Side-chain recognition between a minibinder and a bacterial tRNA-specific adenosine deaminase

The starting design is a helical minibinder of 70 residues, set against the N-terminal helix and a neighboring strand of a bacterial tRNA-specific adenosine deaminase. All structures and changes in binding described here are computed predictions, unconfirmed by measurement.

Target sequence: MNRHEYYMNIAMAVRKKANCLGRKVGGVMVKDNRIISTGYNGTPEGITNCTDGGCVRCRDRAAYKASVGYDVCICVHAEQNAIISAARFGNPVEGSVVYSTLRPCFDCTKAMLQAKVQAIYYLHDWKHPIGELQEQYEVLQAQFPEGVHQVVMEDPEADWANGVTS

Starting binder sequence: GDDDELSKEEFIEAQESFVNVEFGDDPEARRIFEAVKAEVIEDLDGEFDPDEHHRPFESEIAAFLAEEDR

Co-folded model of the target and the binder:
């Protein structure tokens, strides 16, 4: 097992806590051979978990598909939670590497670039569904100084993690 | 690549830092870390096998994380 597979295994263990009805994601931030933060996606602390009906968007997805302006998903992404946790506990994130079980979305990519994250390692790929935004996403991800890399390894829980609501 | 190989020292550092981030002062998490550390550091044969030695980490920490559901 190489170091990237090892940290991704830890990210998958963190993912088990995810409480979103959509995809379940775990993330680990590493700096100087130490884990400085972790995160998983779910509702903000003190709010009913998405799996228990805390997010009306996720619970009643079919009812919202035709509605414009009713998308109120409140789940926080794993990567955002990891950065926020580091900030809460005073762990500087500049120069870190991120391991995420899902390739970071557009907004998380922006946040990590501003945080001076050096590299991204992901398990499952993600692409923006809108072609023009996918092109911009690729431009953003090209800015990581040490690149964006897929870790190729087995995920026994992939079906559970890749929920239908992405 | 040999550059990506997980060393014994990297394994110990990652486990210690993960326990500190996830559990802080929790006595049970500290017990799990000390058990894993004893298995790896006190192996007098000197052979580190990341597939074998990380198994207590995955088993014990993963079970502990599952019990702390919110």
């Amino acid at each position: 097992m190489n170091r990237h597979e090892y940290y991704m295994n830890i990210a998958m263990a963190v993912r088990k806590k995810a409480n979103c009805l959509g995809r379940k994601v775990g993330g680990v931030m590493v700096k100087d051979n130490r884990i400085i933060s972790t995160g998983y996606n779910g509702t903000p602390e003190g709010i009913t978990n998405c799996t228990d009906g805390g997010c009306v968007r996720c619970r009643d997805r079919a009812a919202y598909k035709a509605s414009v302006g009713y998308d109120v998903c409140i789940c926080v992404h794993a990567e955002q939670n990891a950065i926020i946790s580091a900030a809460r506990f005073g762990n500087p994130v500049e120069g870190s590497v991120v391991y995420s079980t899902l390739r970071p979305c557009f907004d998380c990519t922006k946040a990590m670039l501003q945080a001076k994250v050096q590299a991204i390692y992901y398990l499952h790929d993600w692409k923006h569904p809108i072609g023009e935004l996918q092109e911009q996403y690729e431009v953003l991800q090209a800015q990581f100084p040490e690149g964006v890399h897929q870790v190729v390894m087995e995920d026994p829980e992939a079906d559970w993690a890749n929920g239908v609501t992405s | 690549g040999d550059d990506d190989e997980l060393s014994k020292e990297e394994f110990i550092e990652a486990q210690e830092s993960f326990v500190n981030v996830e559990f802080g002062d929790d006595p049970e998490a500290r017990r799990i870390f000390e058990a894993v550390k004893a298995e790896v550091i006190e192996d007098l044969d000197g052979e580190f096998d990341p597939d074998e030695h990380h198994r207590p980490f995955e088993s014990e920490i993963a079970a502990f994380l599952a019990e702390e559901d919110r």

The binder's acidic opening loop lies along target N2, R3 and H4. Its first helix crosses target Y6 and Y7 and follows the strand from target R34 to T38, with binder F18 nestled among target I10, V14, I35 and T38. Its third helix reaches from target M1 to K17. Below, residues belong to the binder unless assigned to the target. Each trial is made on and compared with the reference, the best design so far.

Trial 1 makes the replacements L6→I/F11→R, in the opening loop and first helix, and the predicted effect is neutral. Both positions still rest against target Y6. I6 adds a backbone hydrogen bond to target M1, while D4 loses its salt bridge to target R3, so gains and losses may cancel. The starting design remains the reference.

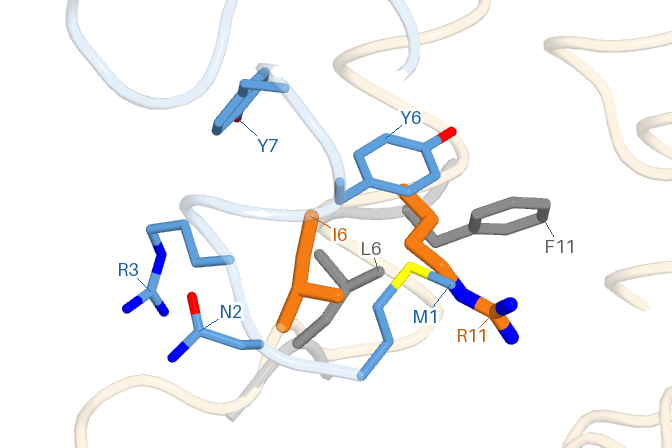
L6→I/F11→R, with old side chains in gray, new ones in orange, and target residues, including M1, R3 and Y6, in blue. Here and below, any dashes link polar atoms that lie close in one sampled model; the text follows the consensus of the predictions, so the two can differ.

In trial 2, E13→R/V21→I/L65→S has a negative predicted effect and is dropped. In the reference, E13 forms a salt bridge with target R34, V21 meets target I36 and S37, and L65 leans on target K17. The variant cannot be placed reliably. Repulsion between R13 and target R34 is plausible, but the other replacements may contribute.

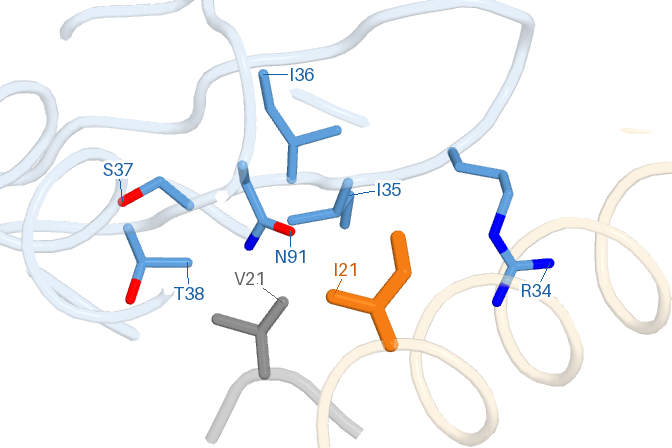
V21→I, superimposed on the earlier design's pose, beside target I36, S37 and T38.

Trial 3 changes the last residue of the chain, R70→Q, with a neutral predicted effect. A backbone hydrogen bond to target N49 disappears and another forms between F11 and target Y6, perhaps in compensation. R70 stays.

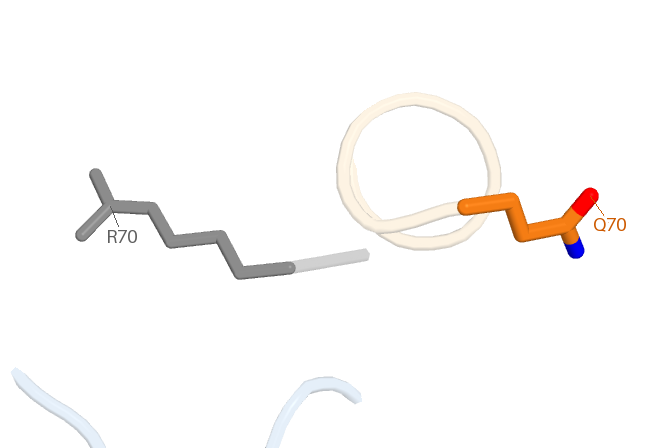
R70→Q, with the old binder laid onto the new pose and no target residue near enough to draw.

For S17→D/F57→I/E68→D, trial 4, the predicted effect is negative, and the reference stands. S17 lies against the target strand and hydrogen-bonds to the backbone of target I35, whereas the two third-helix residues have little or no contact. A carboxylate may be poorly accommodated so near the strand's backbone, though the variant's position is too uncertain to tell.

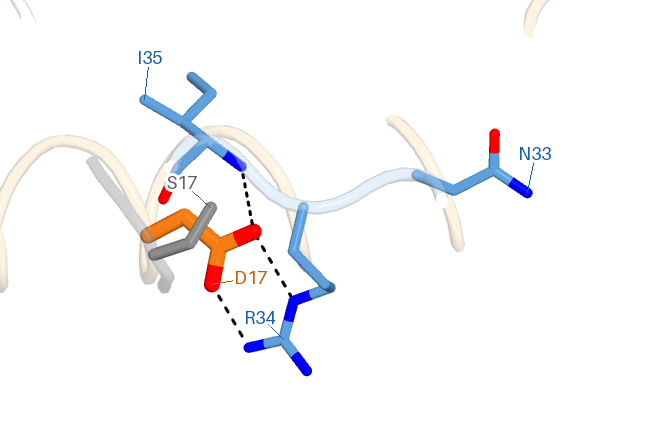
S17→D beside target N33, R34 and I35.

Trial 5 introduces E13→W/D69→Q, and the predicted effect is positive. Position 13 trades its salt bridge with target R34 for packing against both target N33 and R34; a broad indole ring is well suited to lying along an arginine. In the tail, where D69 had no lasting contact, Q69 touches target K17 and hydrogen-bonds to the backbone of target K16. Either replacement could be responsible, and both enter the reference.

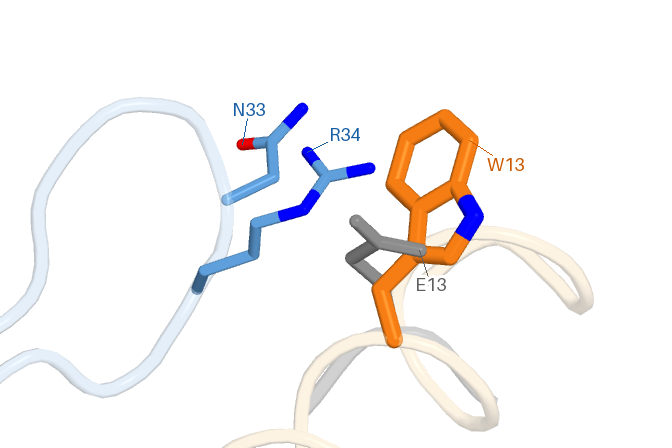
E13→W beside target N33 and R34.

Trial 6, A66→L in the third helix, is predicted to make little difference. The longer side chain only grazes target K17, and Q69 loses its hydrogen bond to target K16. Alanine is retained.

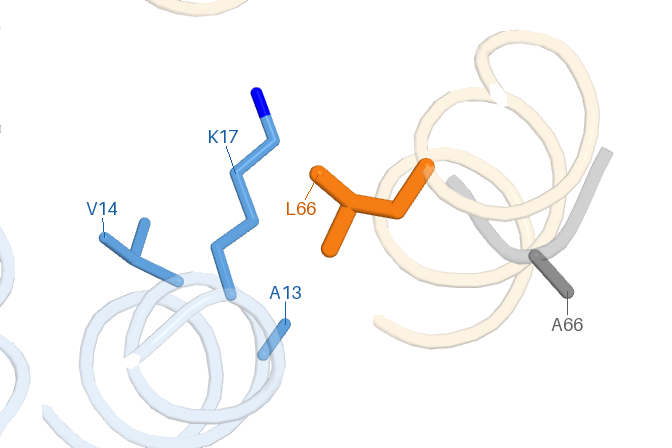
A66→L near target A13, V14 and K17, with the old binder laid onto the new pose.

With H54→Q/L65→M in trial 7, the predicted effect is neutral. Both third-helix positions keep their partners, target M1 and Y6 for Q54 and target K17 for M65, while D51 and Q69 each lose a hydrogen bond to the target backbone. Neither replacement is kept.

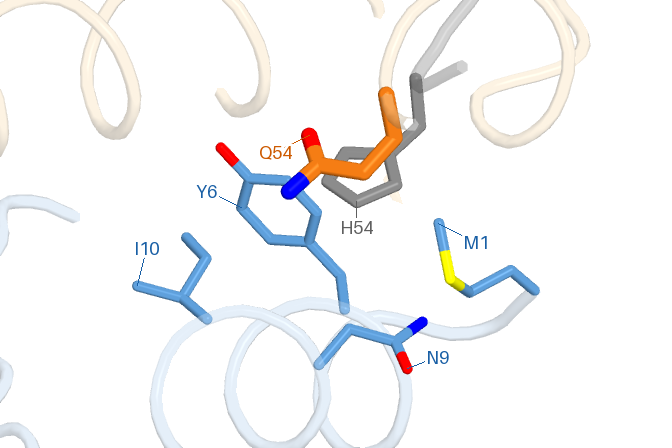
H54→Q among target M1, Y6, N9 and I10.

Trial 8 combines W13→E/H54→Q/L65→M, for a negative predicted effect and no change of reference. No dependable arrangement of the complex emerges. Since the variant differs from that of trial 7 only at position 13, tryptophan is favored over glutamate in this setting, presumably for its packing against target N33 and R34.

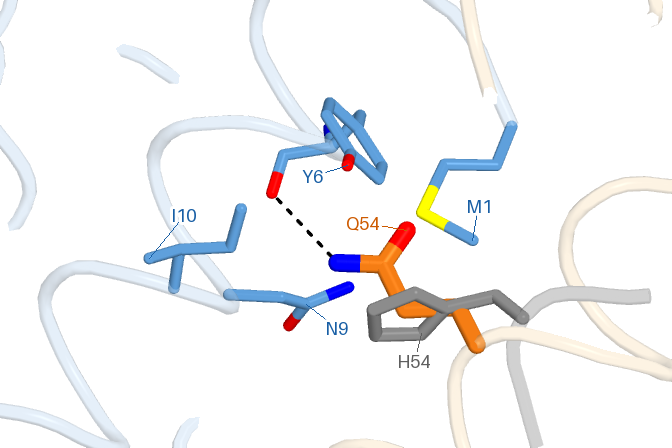
H54→Q in trial 8, with target M1, Y6, N9 and I10.

In trial 9 the replacements are E5→V/Q15→M/P50→F, and the predicted effect is strongly negative. In the reference, the E5 backbone bonds to target R3, Q15 hydrogen-bonds to target Y6, and P50 brushes target M1. Losing a polar partner for target Y6 or adding bulk near the start of the third helix might be costly, but without a trustworthy model of the variant the cause stays open. All three are discarded.

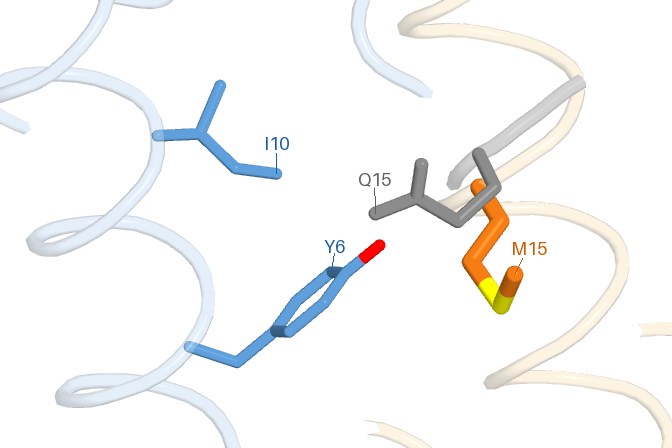
Q15→M beside target Y6 and I10.

Trial 10, D4→Y/E22→Q/D51→V, gives a negative predicted effect and is set aside. It removes three acidic residues from the interface: D4 hydrogen-bonds to target H4, E22 pairs with target K17 and bonds to target T38, and D51 bonds to the backbone of target M1. The new contacts are uncertain, and any of these changes could matter.

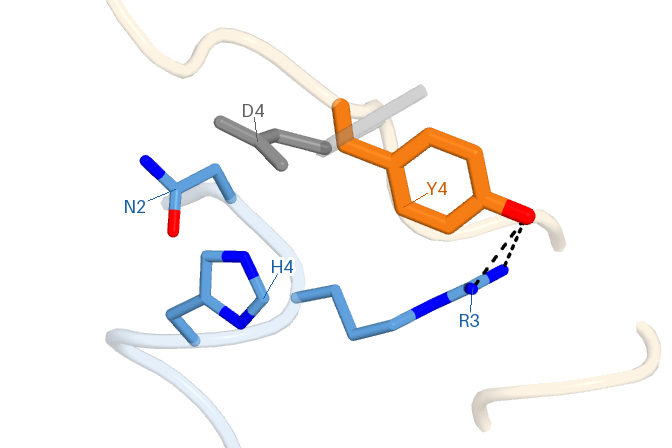
D4→Y beside target N2, R3 and H4.

Trial 11 alters only the opening loop, with D3→N/D4→A. The predicted effect is strongly negative, and the reference is unchanged. D3 binds target R3 through its backbone, which asparagine could also offer, but alanine cannot reproduce the polar side chain of D4 beside target H4. Position 4 is thus the likelier cause, although the variant has no reliable placement and the loop also loses two negative charges near target R3.

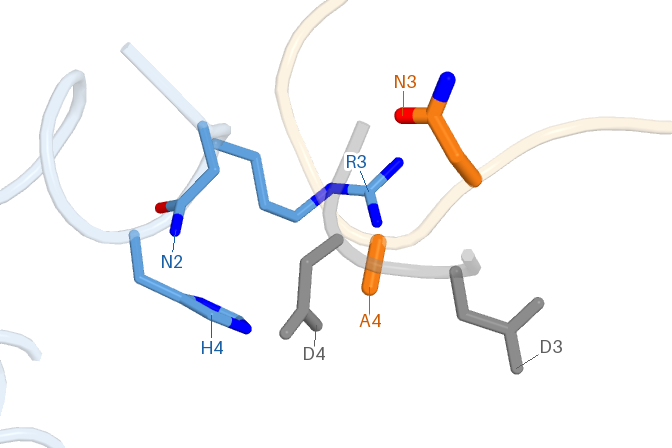
D3→N/D4→A, superimposed on the earlier design's pose, with target N2, R3 and H4.

For trial 12, D3→P/D51→E/E58→L, the predicted effect is positive. E58 had no steady partner, whereas L58 settles against target N9 and I10. P3 gives up a hydrogen bond to target R3, and E51 keeps its packing against target M1 but not the hydrogen bond. New nonpolar contact may outweigh the lost bonds, and all three replacements are carried forward.

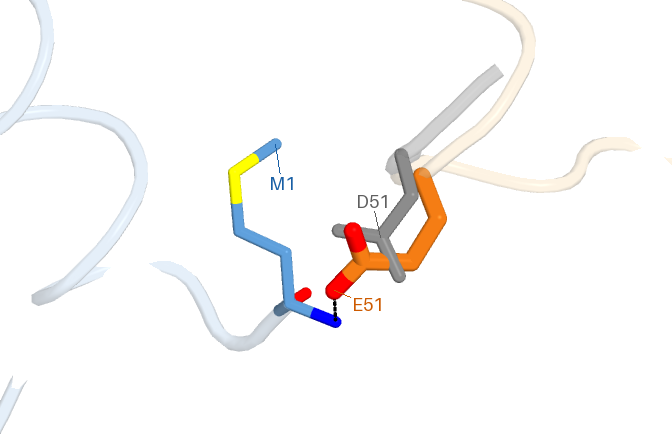
D51→E beside target M1.

Trial 13 makes H54→Q alone, and the predicted effect is strongly positive. In this reference, histidine touches only target M1. Glutamine also packs against target Y6 and hydrogen-bonds to its backbone and to target N9, as suits a flexible amide that can both donate and accept. These bonds were absent in trial 7, which suggests that the benefit depends on context, either the replacements from trial 12 or the absence of M65. Q54 joins the reference.

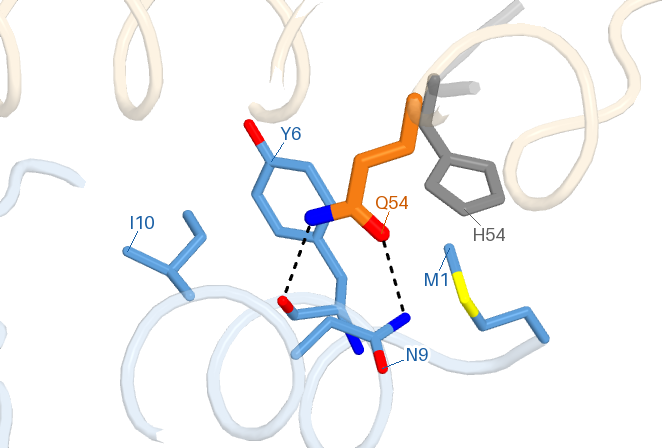
H54→Q in trial 13, with target M1, Y6, N9 and I10.

Trial 14 returns to A66→L, with a neutral predicted effect. Leucine now skims target K16, apparently too lightly to matter, and is not adopted.

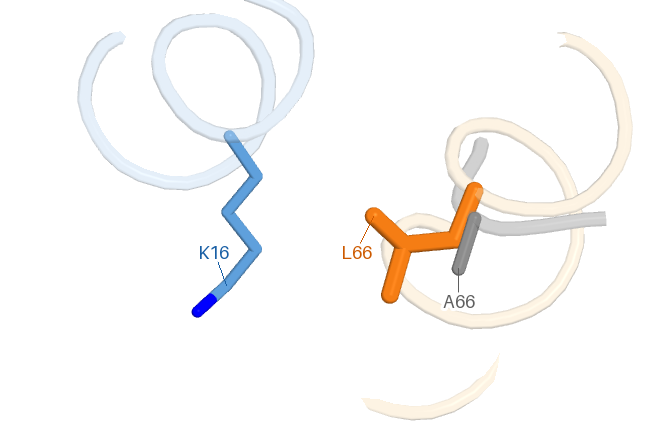
A66→L near target K16.

In trial 15, A14→S/Q15→T in the first helix has a positive predicted effect. S14 preserves alanine's packing against target Y6 and Y7, and T15 adds a hydrogen bond to target Y6 alongside the existing backbone one. Small hydroxyl-bearing side chains seem to suit these tyrosines, offering polar partners with little bulk. The pair passes into the reference, their separate contributions unknown.

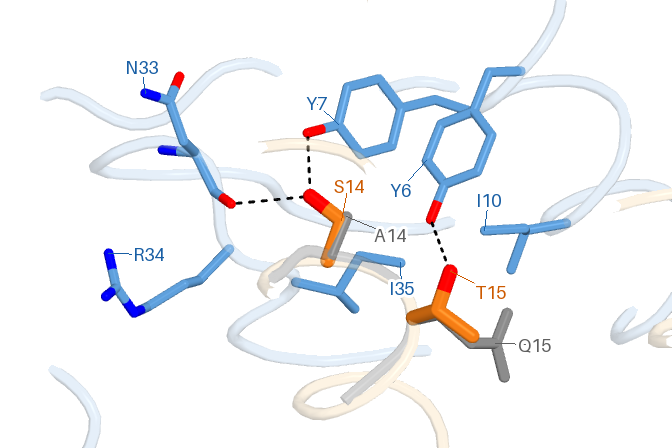
A14→S/Q15→T with target Y6, Y7, I10 and N33.

Trial 16 makes D4→G/E5→Q/L6→Y, and here the predicted effect is strongly negative. Binder Y6 keeps leucine's contacts with target R3 and Y6, and position 5 remains marginal. G4, however, loses the hydrogen bonds to target R3 and H4 and hardly reaches the surface. A looser loop without its aspartate is a reasonable explanation, though position 4 is not tested alone. The variant is discarded.

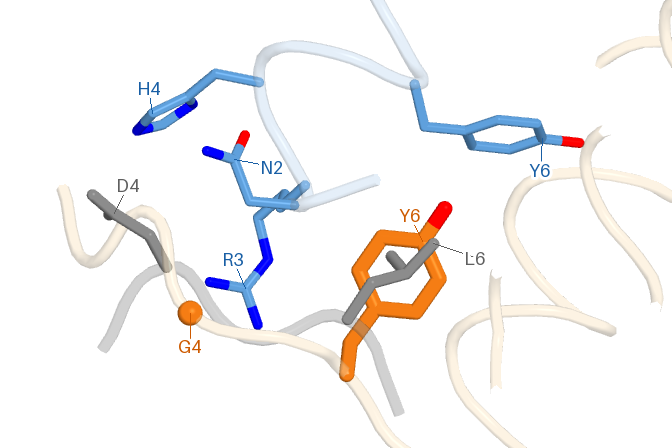
D4→G/L6→Y with target N2, R3, H4 and Y6.

With F64→L/A66→L/E68→K in trial 17, the predicted effect is positive, and the variant becomes the reference. None of these third-helix positions had a steady contact before. Now L66 rests on target K16, K68 brushes target K17, and nearby Q69 gains packing and a hydrogen bond there, while L64 stays off the target. Since A66→L alone was twice neutral, the gain probably depends on its companions or on the replacements from trial 15.

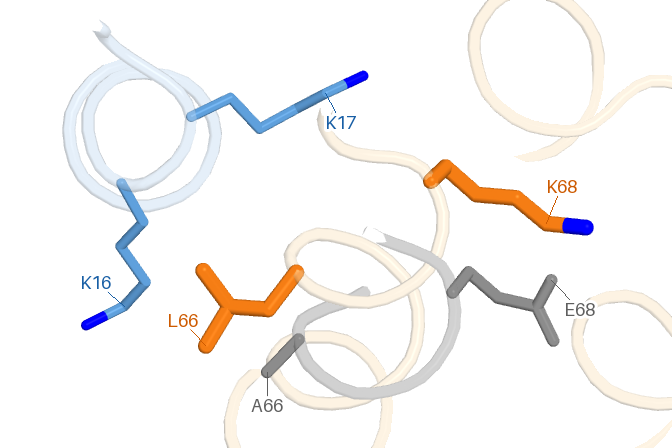
A66→L/E68→K beside target K16 and K17.

Trial 18 restores a starting residue, L58→E, and the predicted effect is negative. Both side chains touch target N9, so the local contacts alone do not explain it. Elsewhere, S14 loses hydrogen bonds to target Y7 and N33, and A62 loses contact with target K16. A charge near the nonpolar target I10 may be unfavorable and shift the binder. Leucine stays.

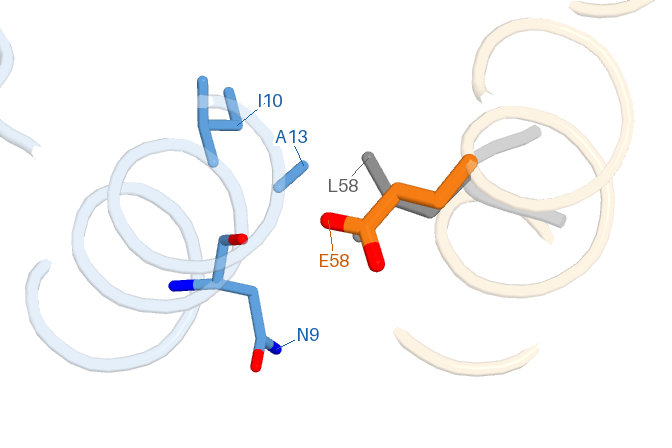
L58→E with target N9, I10 and A13.

The best design overall is that of trial 17, with a strongly positive predicted effect relative to the start. It carries D3→P/E13→W/A14→S/Q15→T/D51→E/H54→Q/E58→L/F64→L/A66→L/E68→K/D69→Q.

Final binder sequence: GDPDELSKEEFIWSTESFVNVEFGDDPEARRIFEAVKAEVIEDLDGEFDPEEHQRPFLSEIAALLLEKQR

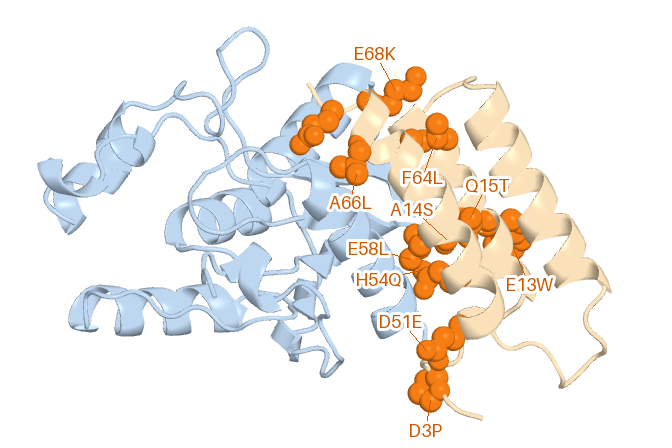
The whole final complex, with the target in pale blue, the binder in pale orange, and side chains that differ from the start as orange spheres.

Against this target, the predictions favor close packing interspersed with well-placed hydrogen bonds. The clearest preferences are for glutamine at binder position 54, bonding to target Y6 and N9, for leucine over glutamate at 58, and for tryptophan over glutamate at 13, against target N33 and R34. Small hydroxyl-bearing residues at 14 and 15 beside the target tyrosines, and L66 and Q69 along target K16 and K17, are supported only in combinations. F18, never varied, supplies a hydrophobic center in both the starting and final models.

The predictions also favor keeping D4 beside target H4, S17 against the target strand and E22 paired with target K17, since every variant that replaces one of them fares worse, although always with other replacements present. They argue against a charged residue at 13, a carboxylate at 17 or 58, and loosening the opening loop at position 4. Lengthening a side chain until it merely grazes the target brings no predicted gain by itself.